# Changing a nanobody against a bacterial tautomerase family protein

Target, a bacterial tautomerase family protein: MPLVRIDIRKHADPLFARKIGEVVYRAMRTTIGVPDKDNFQILNEHDGGHFVYDPSYLDIARTDGLVYLQITLNEGRTLDQKKALYLAIADGLHAELAIRREDVFISLVEVKKENWSFGNGLAQYAN

Starting nanobody, numbered sequentially: QVQLQESGGGLVQAGGSLRLSCAASRSISSFISMNWYRQPPGMQRELVATILRLGLTIYADSVKGRFTISRDRARNTVYLQMNSLKPEDTGVYYCNAERYEGNPYDVAEYWGQGTQVTVSS

Every structure and binding outcome here is computed, not measured.

## Ser33Glu, Leu52Arg, Leu56Glu

Problem: True or false: glutamate in place of the binder's Ser33 and Leu56, with arginine in place of Leu52, would boost affinity?

Solution: False; predicted affinity falls sharply, and the mutant has no reliable placement. Originally, Ser33 hydrogen-bonds to target Lys19 and both leucines lie against the target's helices. Charges may suit these sites poorly. The template, meaning the best design so far, remains the starting nanobody.

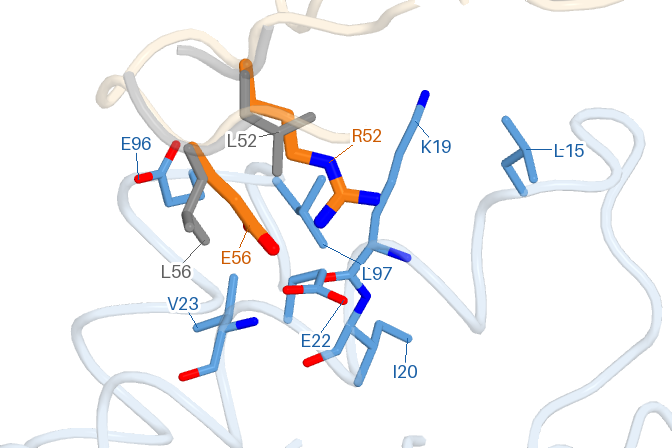
Leu52Arg and Leu56Glu overlaid on the earlier pose near target Lys19, Glu22 and Glu96, with old side chains gray, new ones orange and target residues blue. In every panel, a dashed line is a polar contact in that particular model; the text goes by what most predictions agree on, which may be fewer bonds.

## Ile32His, Leu56Arg, Pro104Thr

Problem: What is the effect of histidine in place of Ile32, arginine in place of Leu56 and threonine in place of Pro104?

Solution: Negative, as predicted binding weakens. Arg56 forms a salt bridge with target Glu22 but loses Val23 and Glu96. Thr104 gives up proline's contacts with target His11, Phe16 and Ile99. These losses may outweigh the broader packing of His32.

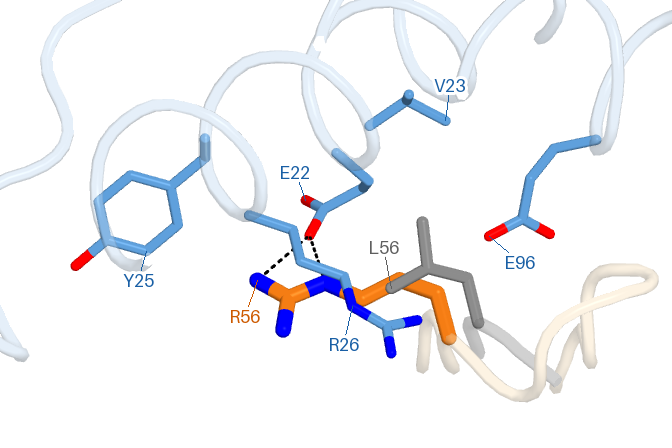
Leu56Arg beside target Glu22, Val23 and Arg26.

## Ile32Thr, Leu56Met

Problem: With threonine in place of Ile32 and methionine in place of Leu56, does the nanobody bind more or less avidly?

Solution: More avidly, the prediction suggests. Thr32 still touches target Leu97, while Met56 keeps target Glu22, Val23 and Arg26 but loses Glu96, so the contacts leave the gain unexplained. This mutant becomes the template.

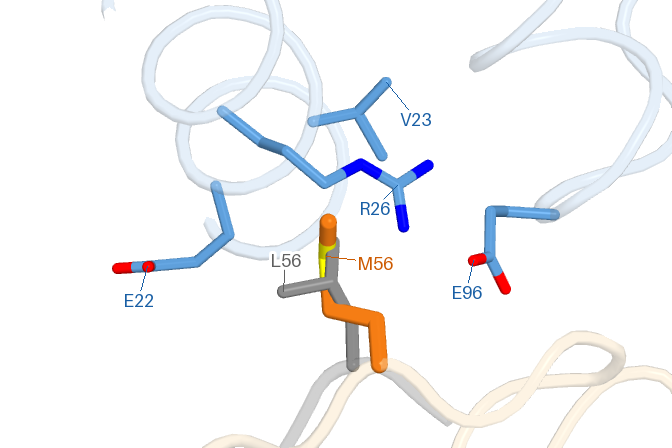
Leu56Met with target Glu22, Val23, Arg26 and Glu96.

## Leu52Met

Problem: What impact does methionine in place of Leu52 have on binding strength?

Solution: Predicted strength increases. Like leucine, Met52 rests against target Lys19, Glu96 and Leu97; its flexible, unbranched chain may fit them better. Nearby, binder Met56 picks up target Glu96. The change joins the template.

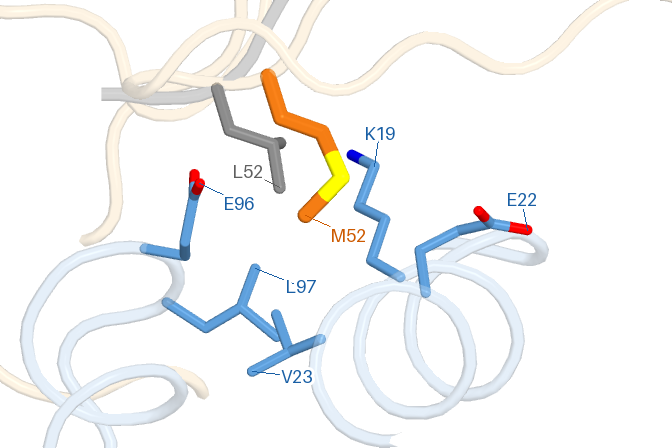
Leu52Met among target Lys19, Glu96 and Leu97.

## Thr32Ile, Met56Leu, Tyr100Val

Problem: Is binding gained or reduced with isoleucine in place of Thr32, leucine in place of Met56 and valine in place of Tyr100?

Solution: Neither; modelled binding is about level. The two reversions keep most of their contacts, while Val100 trades target Phe16 and Leu97 for Ala98. Opposing effects could be cancelling. The template stays.

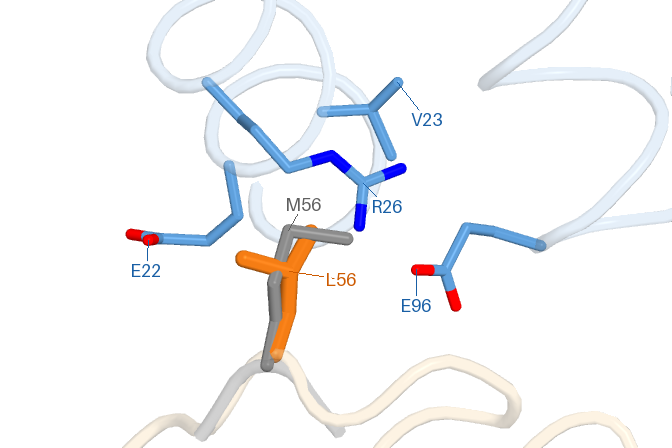
Met56Leu beside target Glu22, Val23 and Arg26.

## Ser33Thr, Thr57Ala, Glu98Met

Problem: True or false: threonine in place of Ser33, alanine in place of Thr57 and methionine in place of Glu98 would boost affinity?

Solution: True, computed affinity goes up. Thr33 keeps the hydrogen bond to target Lys19 and adds packing against it. Met98 forfeits a salt bridge to that lysine but removes a negative charge beside target Asp13. Position 57 has little contact either way. Closer packing and less repulsion may both help, though neither is isolated. All three changes enter the template.

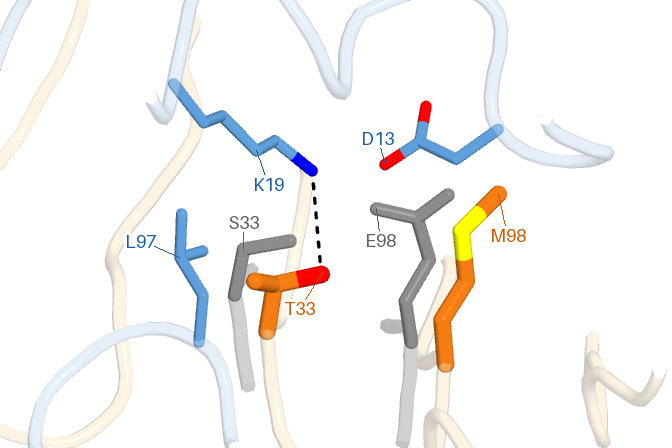
Ser33Thr and Glu98Met near target Asp13 and Lys19.

## Met52Arg

Problem: What is the effect of arginine in place of Met52?

Solution: Negative, and severely so in the prediction, which finds no convincing bound arrangement. Met52 sits against target Lys19, Glu96 and Leu97, so arginine probably buries a positive charge beside the lysine.

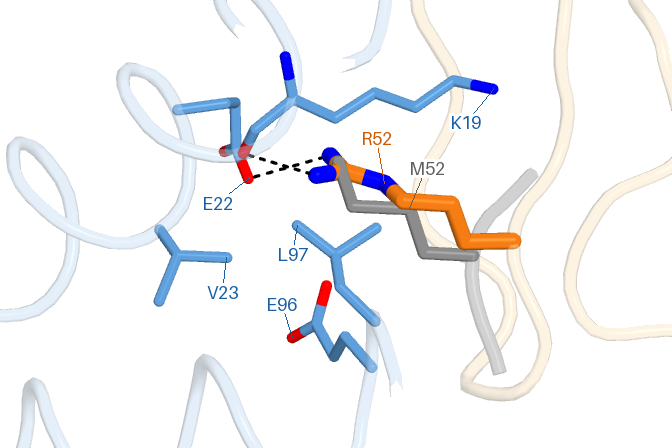
Met52Arg among target Lys19, Glu96 and Leu97.

## Arg53Lys, Met56Ile

Problem: With lysine in place of Arg53 and isoleucine in place of Met56, does the nanobody bind more or less avidly?

Solution: Less avidly, as modelled. Ile56 keeps methionine's partners, but Lys53 loses arginine's hydrogen bonds to the backbone of target His94 and Ala95, along with its packing. Positive charge alone seems a poor substitute for the broad guanidinium group, although isoleucine may share the blame.

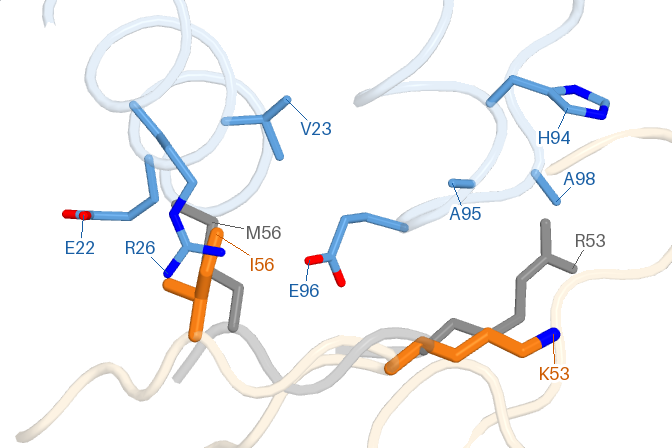
Arg53Lys and Met56Ile near target Val23, His94 and Ala95.

## Arg53Thr, Tyr100Met, Gly102Tyr

Problem: How does binding strength respond to threonine in place of Arg53, methionine in place of Tyr100 and tyrosine in place of Gly102?

Solution: Predicted strength decreases. Thr53 holds target Glu96 but no longer reaches His94 or Ala95. Met100 loses target Asp13 and Leu97, and Tyr102 finds no lasting partner. The missing arginine is again a plausible cause.

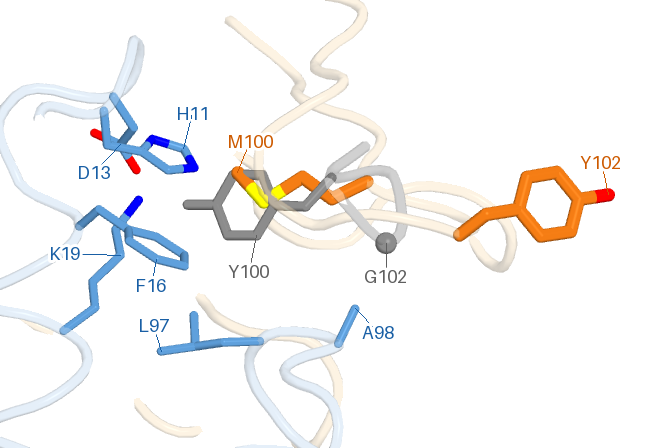
Tyr100Met and Gly102Tyr with target His11, Asp13 and Phe16.

## Ile58Leu

Problem: Is binding gained or reduced with leucine in place of Ile58?

Solution: Neither; computed binding is roughly unchanged. Leu58 keeps target Arg18 and Glu22 but releases Lys19, which gains a hydrogen bond with binder Asn35. Either isomer seems adequate, and the template keeps isoleucine.

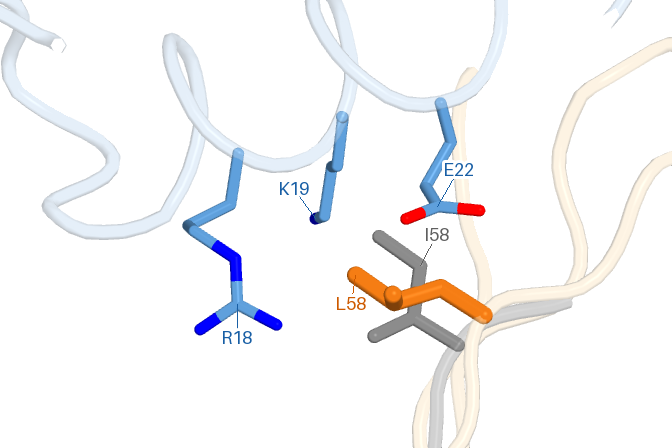
Ile58Leu beside target Arg18, Lys19 and Glu22.

## Thr33Lys, Tyr100Leu, Val107His

Problem: True or false: lysine in place of Thr33, leucine in place of Tyr100 and histidine in place of Val107 would boost affinity?

Solution: False; predicted affinity drops steeply, and no trustworthy complex emerges. Lys33 may repel target Lys19, to which threonine hydrogen-bonds. Disturbing Tyr100's contacts, or Val107's with target Ala12, could also contribute.

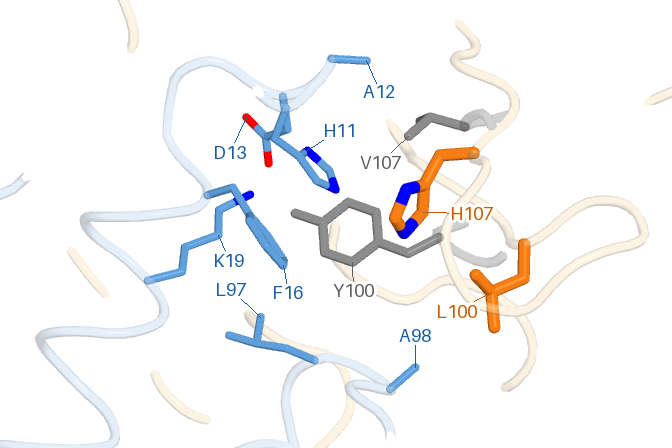
Tyr100Leu and Val107His overlaid on the earlier pose near target Ala12, Asp13 and Phe16.

## Met98Arg

Problem: What is the effect of arginine in place of Met98?

Solution: Negative, by prediction. Arg98 adds a salt bridge with target Asp13 but brings positive charge near target Lys19, which loses its hydrogen bond to binder Thr33. Glutamate here has the mirror-image difficulty, suggesting that a neutral side chain best suits a site between opposite charges.

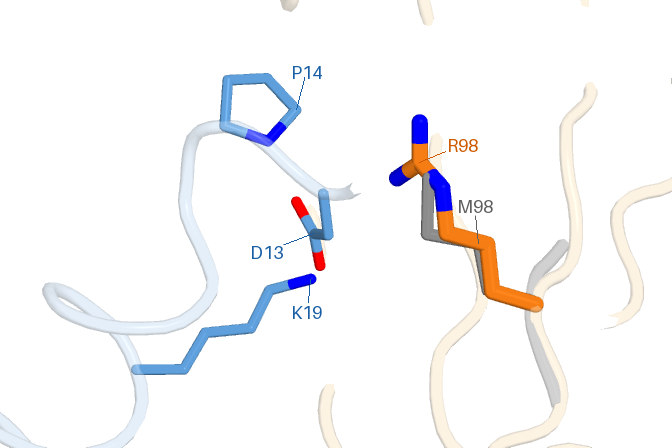
Met98Arg with target Asp13, Pro14 and Lys19.

## Met52Phe, Tyr100Val

Problem: With phenylalanine in place of Met52 and valine in place of Tyr100, does the nanobody bind more or less avidly?

Solution: Less avidly, as computed. Phe52 additionally reaches target Val23, but binder Thr50 and Ile58 lose their packing on target Lys19. Val100 only grazes target Leu97. Since valine appears in an earlier neutral mutant, the rigid ring is the likelier culprit.

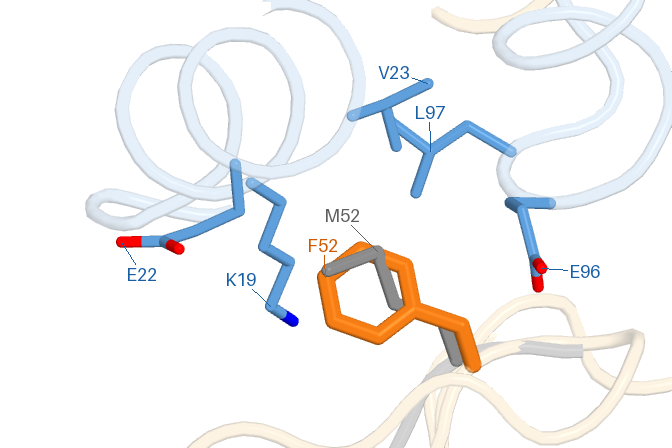
Met52Phe among target Lys19, Val23 and Leu97.

## Val107Gln

Problem: What impact does glutamine in place of Val107 have on binding strength?

Solution: Modelled strength decreases. Valine rests on target Ala12, whereas glutamine merely brushes it and His11. Binder Tyr100 also loses packing against target Asp13. A compact nonpolar group seems to fit better.

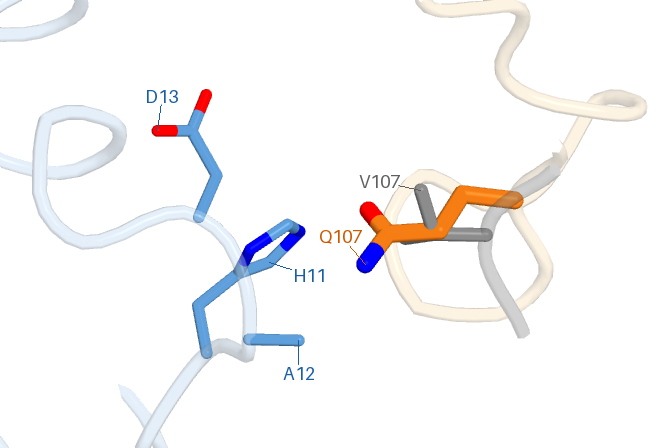
Val107Gln beside target His11, Ala12 and Asp13.

## Gly55Pro, Tyr105Trp

Problem: Is binding gained or reduced with proline in place of Gly55 and tryptophan in place of Tyr105?

Solution: Greatly reduced, in the prediction. Trp105 still touches target Asp64 but loses tyrosine's hydrogen bond to its backbone, plus packing on target Arg9 and Lys10. Binder Arg53 loses packing and its bond to target His94, perhaps because proline distorts their shared loop. Either change could be responsible.

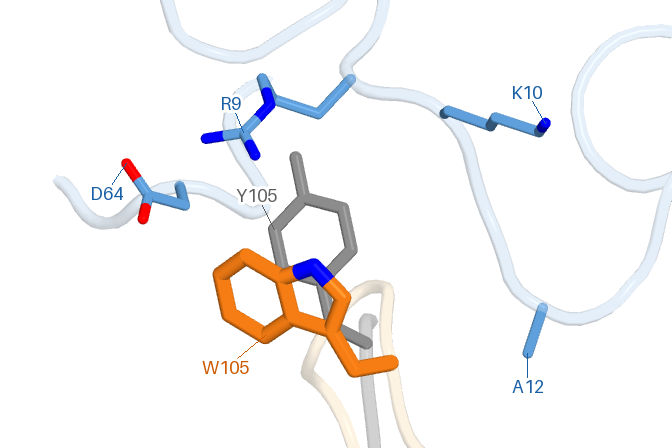
Tyr105Trp near target Arg9, Lys10 and Asp64.

## Thr33Gly

Problem: True or false: glycine in place of Thr33 would boost affinity?

Solution: False; predicted affinity goes down. Without a side chain, the hydrogen bond and packing against target Lys19 disappear. Binder Thr32 and Met52 also lose target Leu97, suggesting that Thr33 supports its neighbours.

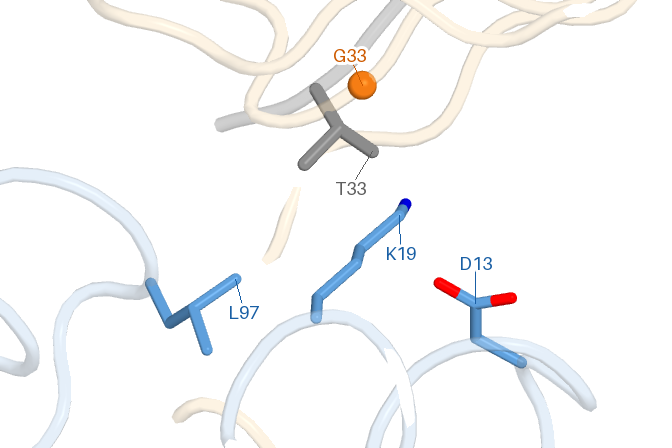
Thr33Gly with target Asp13, Lys19 and Leu97.

## Tyr100Arg

Problem: What is the effect of arginine in place of Tyr100?

Solution: Neutral, with computed binding about the same. Tyrosine contacts target His11, Asp13, Phe16 and Leu97, while arginine only skims Ala98. A new backbone hydrogen bond between binder Tyr105 and target Ala12 may compensate. The template keeps tyrosine.

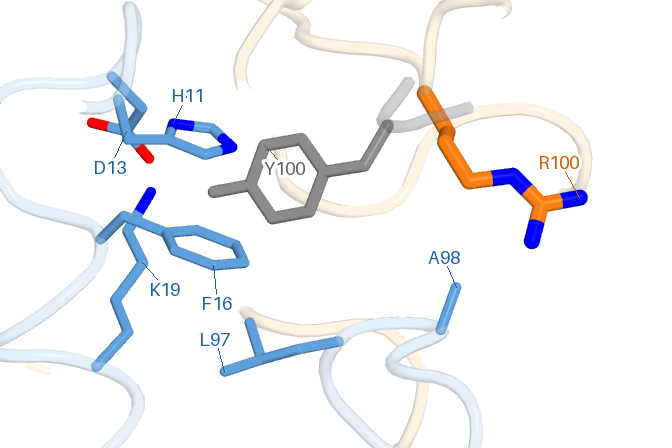
Tyr100Arg with target Asp13, Phe16 and Ala98.

## The resulting nanobody

The best design carries Thr32, Thr33, Met52, Met56, Ala57 and Met98. It has a confidently modelled interface and is predicted to bind far better than the starting nanobody.

Its sequence: QVQLQESGGGLVQAGGSLRLSCAASRSISSFTTMNWYRQPPGMQRELVATIMRLGMAIYADSVKGRFTISRDRARNTVYLQMNSLKPEDTGVYYCNAMRYEGNPYDVAEYWGQGTQVTVSS

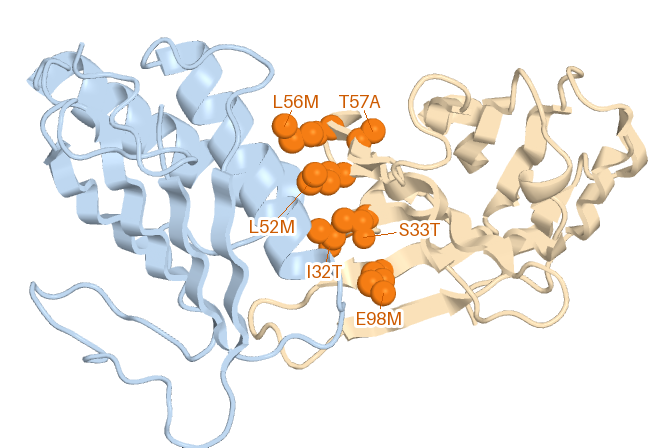
The whole complex, target pale blue and binder pale orange, with side chains that differ from the start as orange spheres.

## What this target wants

Against the target's helices, the predictions favor flexible nonpolar side chains: methionine at binder position 52, methionine or perhaps leucine at 56, and isoleucine or leucine at 58. They favor threonine at 33 to hydrogen-bond and pack with target Lys19, and apparently arginine at 53 to reach the backbone of target His94 and Ala95.

Toward the target's loops, they favor neutral methionine at binder position 98, compact valine at 107 and, less certainly, tyrosine at 105. Position 100 appears more tolerant than its contacts suggest.

They argue against arginine at binder position 52, glycine at 33 and glutamine at 107. Combined changes also cast doubt on a ring at 52, proline at 55 and charges at 33 or 56. A salt bridge from position 98 seems not to pay, since either charge meets a like charge in target Asp13 or Lys19.